Exploring a minibinder against a serine hydrolase family protein

The target is a serine hydrolase family protein from Betaproteobacteria.

Target sequence: MNGLADPVLVVPGLNGSGPTHWQSWIEALIGAQRVEQDDWTRPDIDLWSARVEQAILAQTRAVWLVAHSFGCLASVVAASRQAGRIAGALLVAPASPDKFGITARIPDTPLPFPAVLAASRNDPWMKFMSAAHWAERWDARLVDLGEAGHVNTESGHGPWPAGLELFRQLQASAPVMTGSLQA

Starting binder sequence: DDDDIDFTPEEINNGIDFFIRMAKSDDGELARQIMKILEDFLEENPDPDDIKARRKLLKKFLKLAQ

Modelled complex:
Amino acid sequence: MNGLADPVLVVPGLNGSGPTHWQSWIEALIGAQRVEQDDWTRPDIDLWSARVEQAILAQTRAVWLVAHSFGCLASVVAASRQAGRIAGALLVAPASPDKFGITARIPDTPLPFPAVLAASRNDPWMKFMSAAHWAERWDARLVDLGEAGHVNTESGHGPWPAGLELFRQLQASAPVMTGSLQA
Amino acid sequence: DDDDIDFTPEEINNGIDFFIRMAKSDDGELARQIMKILEDFLEENPDPDDIKARRKLLKKFLKLAQ
Repeated sequence: MNGLADPVLVVPGLNGSGPTHWQSWIEALIGAQRVEQDDWTRPDIDLWSARVEQAILAQTRAVWLVAHSFGCLASVVAASRQAGRIAGALLVAPASPDKFGITARIPDTPLPFPAVLAASRNDPWMKFMSAAHWAERWDARLVDLGEAGHVNTESGHGPWPAGLELFRQLQASAPVMTGSLQA
Repeated sequence: DDDDIDFTPEEINNGIDFFIRMAKSDDGELARQIMKILEDFLEENPDPDDIKARRKLLKKFLKLAQ
């Protein structure tokens, strides 16, 4: 019947996501697809969002985005250009656009798809109140992860069942994407 | 048990494979603990492909990683 799952794109941040990172665990566990970047050490919002957008457009069905850190910023930029192709987004520990001088480049309006922003209280890349501000601007559901560091391997976030549960809750609460019309 | 994420058989097997690969690629304390849990599982379970037994194995791995 309607048994095929919509594609899931994993969008890593600066330095990529190593083989034991929670995004690598989700990729392996549920068969998600990783968005590749040319240079994981050079956070360029134009280049990175273009790669995310290309990955979205390569799919014939609406996609789920599972993003981390700078990858959250790239995902929001790309998804805002392709909003009709996005089933929903899980945005984990976004990096502050101020740290990259790109705040004016980031959409600050409601996302037209379901979104969860999962934020850490002691994230060195974005203060929790800044994450709350962006969640409000994007109309994303804010989830408080407590003192989870930057939610990476160094903070103990390899296999991460709580993160998968957040993603499953997002999927369950999102409207079913049906049909598309061509001009 | 009752408040756990419900994994499919495919997800159970993929999850176990991930932990085993992680343990093989590293020589730290977590890797040693994973291998110990796996060794005990193989010793205690006559049918290591039984999905109920593998579900319990995955849950032990996940608790170790938390």

Nothing here has been measured: all structures and effects on binding are computed predictions.

What happens if the binder's first helix takes two substitutions, phenylalanine 19 to lysine and methionine 22 to valine?

Prediction: The mutant binds far worse than the starting design. Phe19 and Met22 both rested on the target's Pro159, with Met22 also reaching Thr20, and now no reliable pose emerges. A charged lysine may suit that nonpolar contact poorly, but the two effects cannot be separated here.

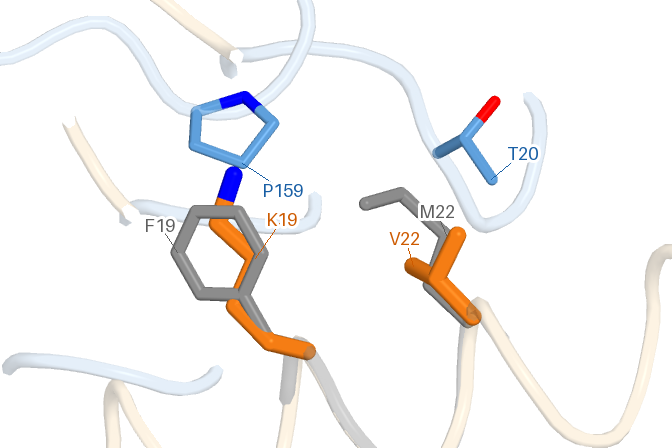
Phenylalanine 19 to lysine and methionine 22 to valine near the target's Thr20 and Pro159, with old side chains gray, new ones orange and target residues blue. In every panel, a dashed line is a polar contact in that particular model; the text follows the consensus of the predictions, so the two can differ.

What about asparagine 14 to leucine, in the same helix?

Prediction: The effect is strongly negative. Asn14 lay against the target's Leu29 and hydrogen-bonded to its backbone. Leucine's side chain cannot make that bond, which may be why the binder can no longer be placed with confidence.

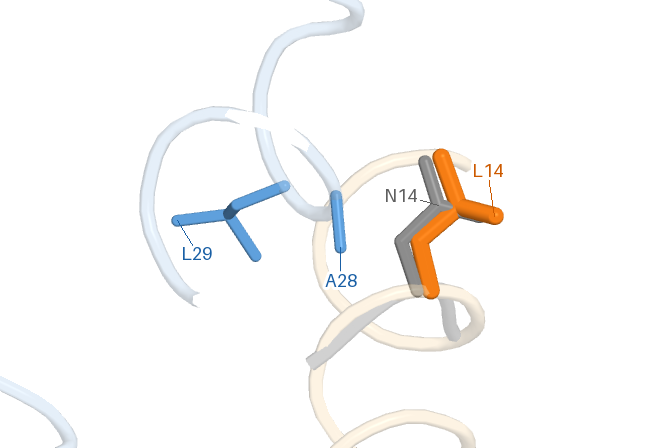
Asparagine 14 to leucine beside the target's Ala28 and Leu29.

Does aspartate 6 to glutamate, in the binder's opening loop, make a difference?

Prediction: Binding improves, and this mutant becomes the running best. Asp6 had no lasting contact, whereas Glu6 forms a backbone hydrogen bond to the target's Arg168. The charge is unchanged, so the gain may come from how the loop settles.

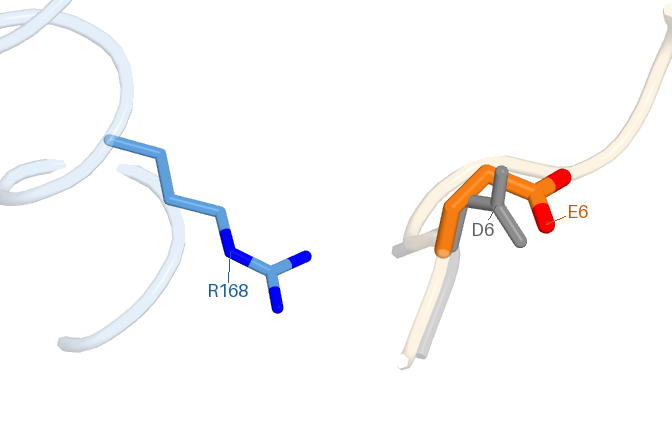
Aspartate 6 to glutamate beside the target's Arg168.

How does glutamate 11 to threonine, in the first helix, fare?

Prediction: It binds worse than the running best. Glu11 lay against the target's Leu29 and Ile30 and formed a salt bridge with Arg168. Short, neutral threonine cannot supply that bridge, and it merely grazes the target's Thr41 in an altered pose.

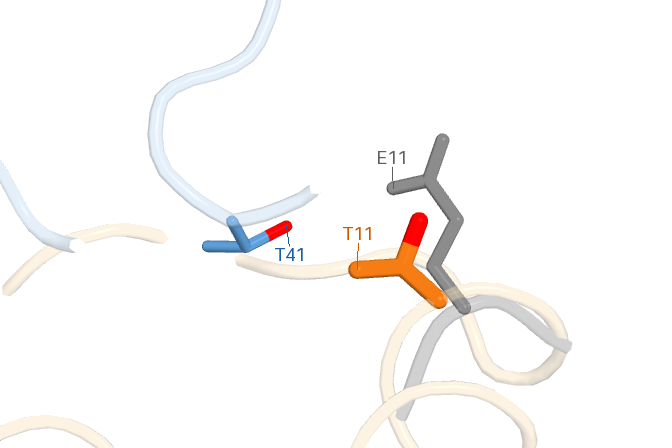
Threonine replacing glutamate 11 near the target's Thr41, with the old binder overlaid.

What follows from phenylalanine 18 to leucine in the first helix, together with leucine 62 to methionine in the third?

Prediction: Binding is much weaker, with no dependable pose. Phe18 covered the target's Thr20, Ser24, Trp25, Ala28 and Pro159, while Leu62 met Trp25 and Pro161. Leucine may be too small to replace the ring, though Met62 could share the blame.

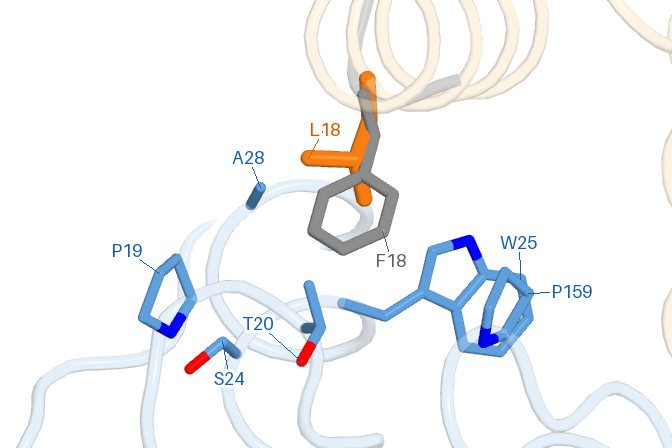
Phenylalanine 18 to leucine among the target's Pro19, Thr20, Ser24, Trp25, Ala28 and Pro159.

And phenylalanine 7 to glutamine, in the opening loop?

Prediction: The effect is negative. Phe7 sat against the target's Leu164, while polar Gln7 hydrogen-bonds to the target's Thr41 in a different pose. The hydrophobic contact probably helped hold the original arrangement.

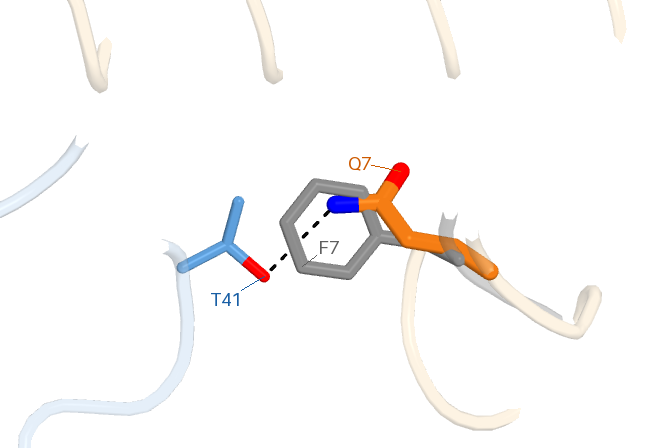
Glutamine replacing phenylalanine 7 near the target's Thr41, with the old binder overlaid.

What comes of phenylalanine 18 to tryptophan in the first helix, with isoleucine 37 to leucine in the second?

Prediction: The pair binds better, and both substitutions join the running best. Trp18 keeps the target's Thr20, Trp25, Ala28 and Pro159 but loses Ser24, and the binder's Met22 leaves Pro159. Position 37 has no stable target contact either way. The larger ring may fit this surface well, but the contacts show no obvious gain and neither substitution is tested alone.

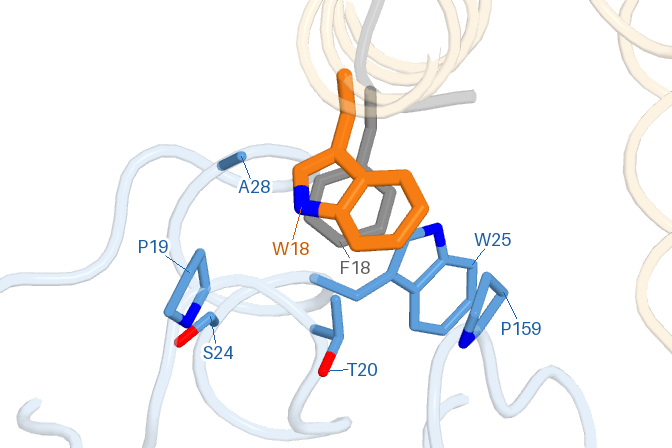
Phenylalanine 18 to tryptophan among the target's Pro19, Thr20, Ser24, Trp25, Ala28 and Pro159.

How does the binder respond to isoleucine 5 to threonine in the opening loop, plus glutamate 10 to aspartate in the first helix?

Prediction: It binds worse. Ile5 nestled against the target's Pro161 and Leu164, and the smaller, more polar threonine holds neither. Position 10 makes no lasting contact before or after, so that lost packing is the likelier cause.

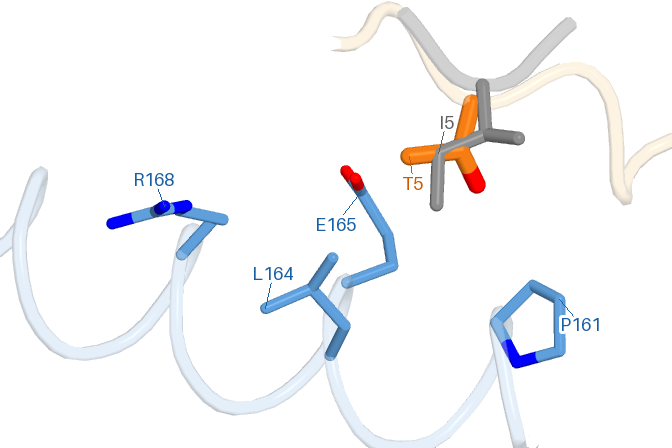
Isoleucine 5 to threonine near the target's Pro161, Leu164, Glu165 and Arg168.

Suppose glutamate 6 to glutamine in the loop is paired with asparagine 14 to valine in the first helix. What then?

Prediction: The effect is large and negative. Gln6 retains the backbone bond to the target's Arg168. Val14 still touches the target's Leu29 but cannot bond to its backbone. The binder's Phe7, Glu11 and Trp18 also lose the target's Leu29, Ile30 and Ala28, respectively, suggesting that Asn14 helps seat its neighbors.

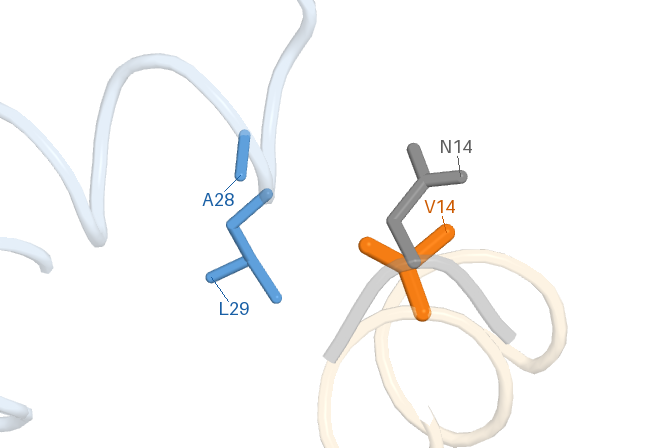
Asparagine 14 to valine beside the target's Ala28 and Leu29.

What if phenylalanine 7 to tyrosine in the loop accompanies asparagine 14 to leucine?

Prediction: This mutant binds far worse and finds no convincing pose. Phe7 had touched the target's Leu29 and Leu164, and Asn14 had bonded to the Leu29 backbone. Leu14 was already damaging alone, so little can be concluded about tyrosine's added hydroxyl.

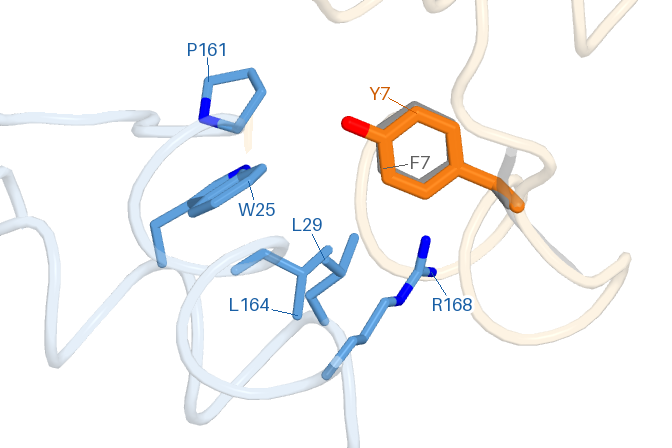
Phenylalanine 7 to tyrosine, overlaid on the earlier pose, near the target's Trp25, Leu29, Pro161, Leu164 and Arg168.

Where does methionine 22 to valine in the first helix lead, alongside arginine 55 to glutamate in the third?

Prediction: Binding is stronger, and the running best takes both. Met22 had come to rest on the target's Pro19, whereas compact Val22 meets Thr20. Position 55 has no persistent target contact in either form, and the credit cannot be divided. Valine's acceptability here points to Lys19 as the first mutant's problem, although the background has changed.

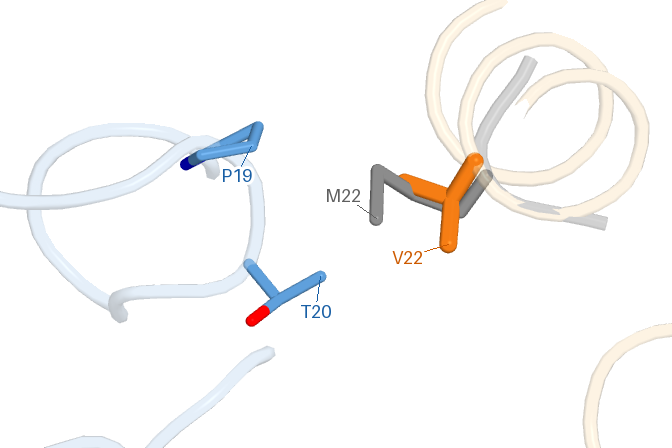
Methionine 22 to valine beside the target's Pro19 and Thr20.

What is the result of isoleucine 5 to glutamate in the loop with glutamate 11 to alanine in the first helix?

Prediction: Binding falls sharply, and the pose becomes uncertain. Ile5 had met the target's Pro161, Leu164 and Glu165, where a new negative charge could be repelled. Alanine also cannot replace Glu11's reach to the target's Leu29 and Ile30 or its salt bridge to Arg168. Either change could be responsible.

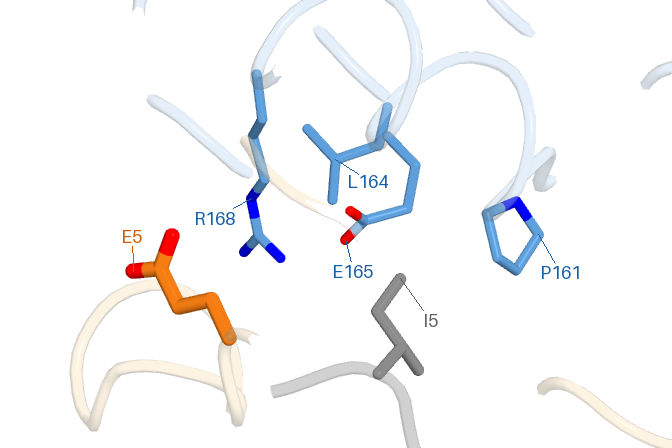
Isoleucine 5 to glutamate, overlaid on the earlier pose, near the target's Pro161, Leu164, Glu165 and Arg168.

How about phenylalanine 19 to tryptophan, in the first helix?

Prediction: The mutant binds worse. Both rings lie against the target's Pro159, so the contacts do not explain the drop. The extra bulk brings no new partner.

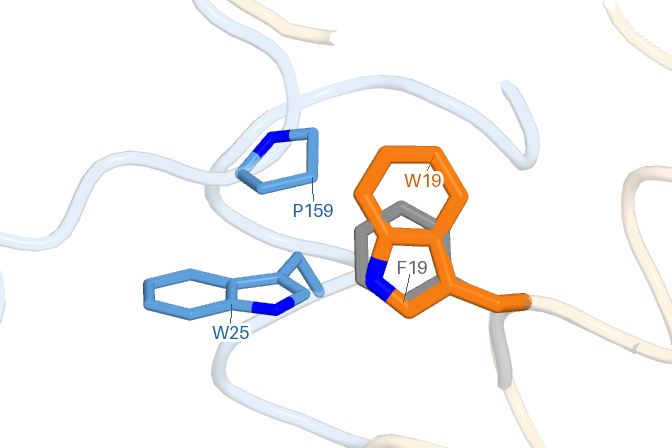
Phenylalanine 19 to tryptophan near the target's Trp25 and Pro159.

What do phenylalanine 7 to asparagine in the loop and glutamate 11 to arginine in the first helix do together?

Prediction: Their effect is strongly negative. Asn7 gives up Phe7's hold on the target's Leu29 and Leu164. Arg11 reverses the charge that paired with the target's Arg168 and, in a changed pose, forms a salt bridge with Asp39 and a hydrogen bond with Thr41. These new target contacts apparently cannot repay the losses.

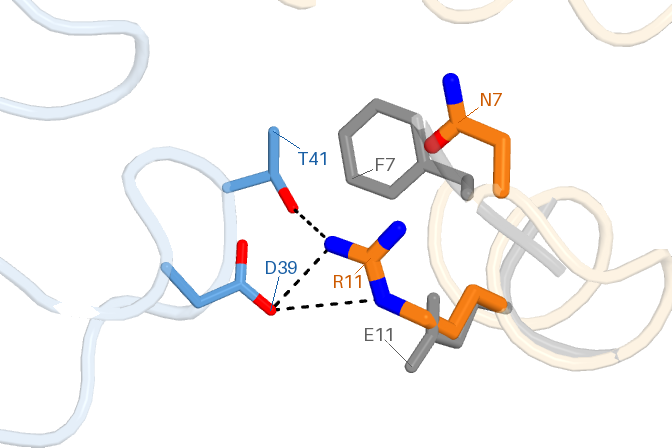
Glutamate 11 to arginine and phenylalanine 7 to asparagine near the target's Asp39 and Thr41, with the old binder overlaid.

And glutamate 11 to proline with asparagine 14 to leucine, both in the first helix?

Prediction: Binding is far worse, with no trustworthy pose. Neither new side chain can make the original link, Glu11's to the target's Arg168 or Asn14's to its Leu29 backbone. Proline may also distort the helix, though Leu14 alone could account for the result.

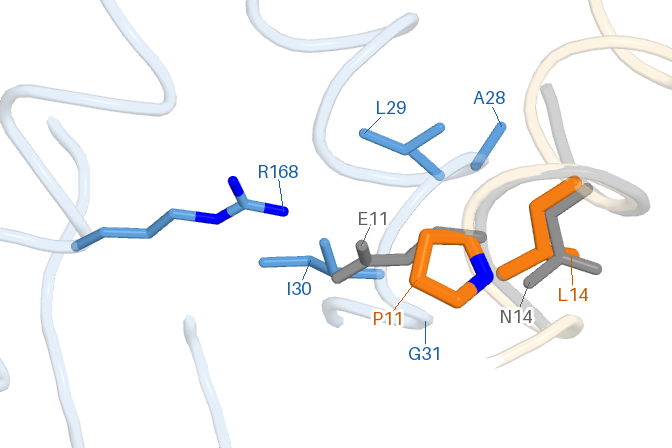
Glutamate 11 to proline and asparagine 14 to leucine, overlaid on the earlier pose, near the target's Ala28 through Gly31 and Arg168.

How do the same positions take glutamate 11 to lysine and asparagine 14 to arginine?

Prediction: The effect is negative. The binder adopts another pose, trading these positions' contacts with the target's Leu29, Ile30 and Arg168 for two salt bridges to Asp39 and a hydrogen bond from Arg14 to Thr41. Positive charge here seems to favor a less suitable patch.

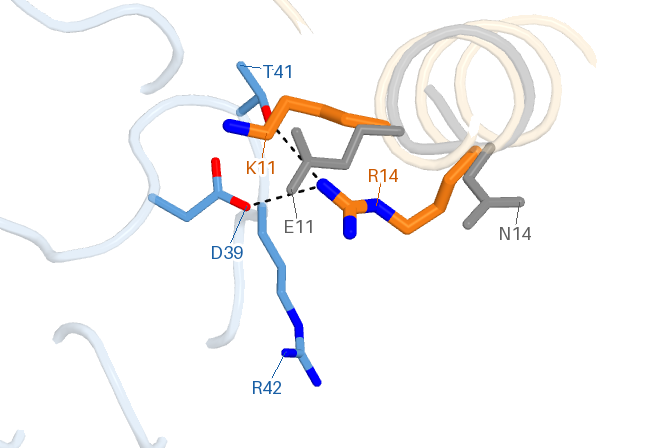
Glutamate 11 to lysine and asparagine 14 to arginine near the target's Asp39, Thr41 and Arg42, with the old binder overlaid.

What does aspartate 2 to valine do in the opening loop?

Prediction: It binds better and becomes the running best. Asp2 only brushed the target's Pro161, while Val2 settles against it, plausibly because a nonpolar side chain suits the proline ring. The binder's Asn14 also gains a hydrogen bond to the backbone of the target's Ala28.

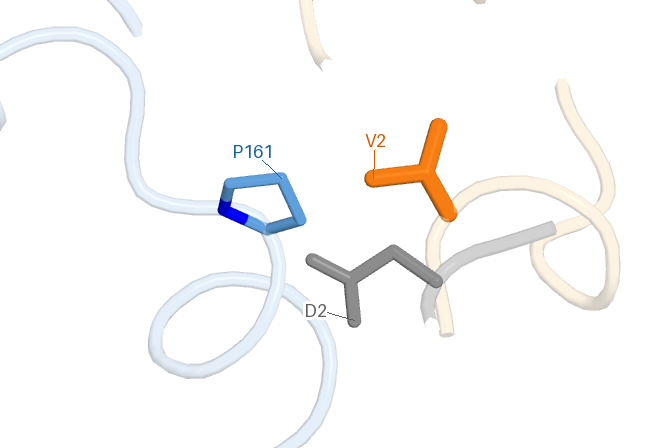
Aspartate 2 to valine beside the target's Pro161.

What about alanine 65 to tryptophan, in the third helix?

Prediction: Binding is about the same, so Ala65 stays. Alanine touched the target's Pro159, and tryptophan adds Thr20 and Gly158. The wider contact brings no clear benefit, for reasons the contacts do not reveal.

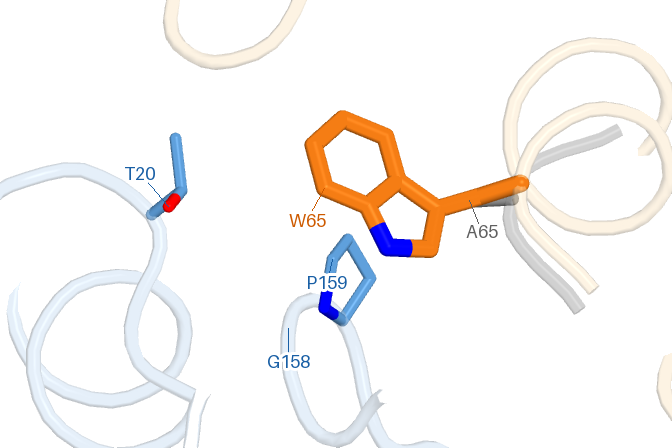
Alanine 65 to tryptophan near the target's Thr20, Gly158 and Pro159.

The overall best design carries Val2, Glu6, Trp18, Val22, Leu37 and Glu55. It is predicted to bind far better than the starting design, with a confidently modelled interface.

Final binder sequence: DVDDIEFTPEEINNGIDWFIRVAKSDDGELARQIMKLLEDFLEENPDPDDIKAREKLLKKFLKLAQ

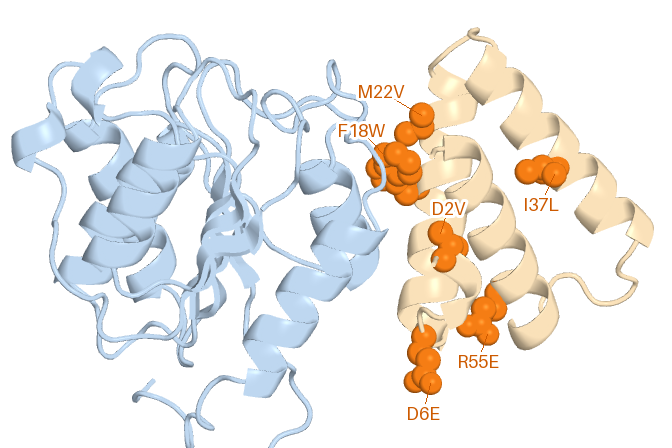
The whole final complex, with the target pale blue, the binder pale orange and side chains that differ from the start as orange spheres.

For this target, the predictions favor nonpolar packing held in place by a few specific polar links. Binder position 18 suits a large aromatic ring across the target's Thr20, Trp25, Ala28 and Pro159, supported by Phe19 on Pro159, Val22 on Thr20 and Leu62 on Trp25. In the opening loop, hydrophobic Val2, Ile5 and Phe7 cover the target's Pro161 and Leu164. Among the polar links, the predictions favor Asn14 bonding to the target's Ala28 and Leu29 backbone, Glu11 pairing with Arg168, and a backbone bond from position 6 to that same arginine.

They argue against polar residues at binder positions 5 and 7, loss of the negative charge at 11, and leucine, valine or arginine at 14, although several of these appear only in pairs. Extra bulk is no general remedy: tryptophan is predicted to hurt at 19 and make little difference at 65. Every mutant that shifts toward the target's Asp39 or Thr41 is predicted to bind worse, even with new salt bridges or hydrogen bonds.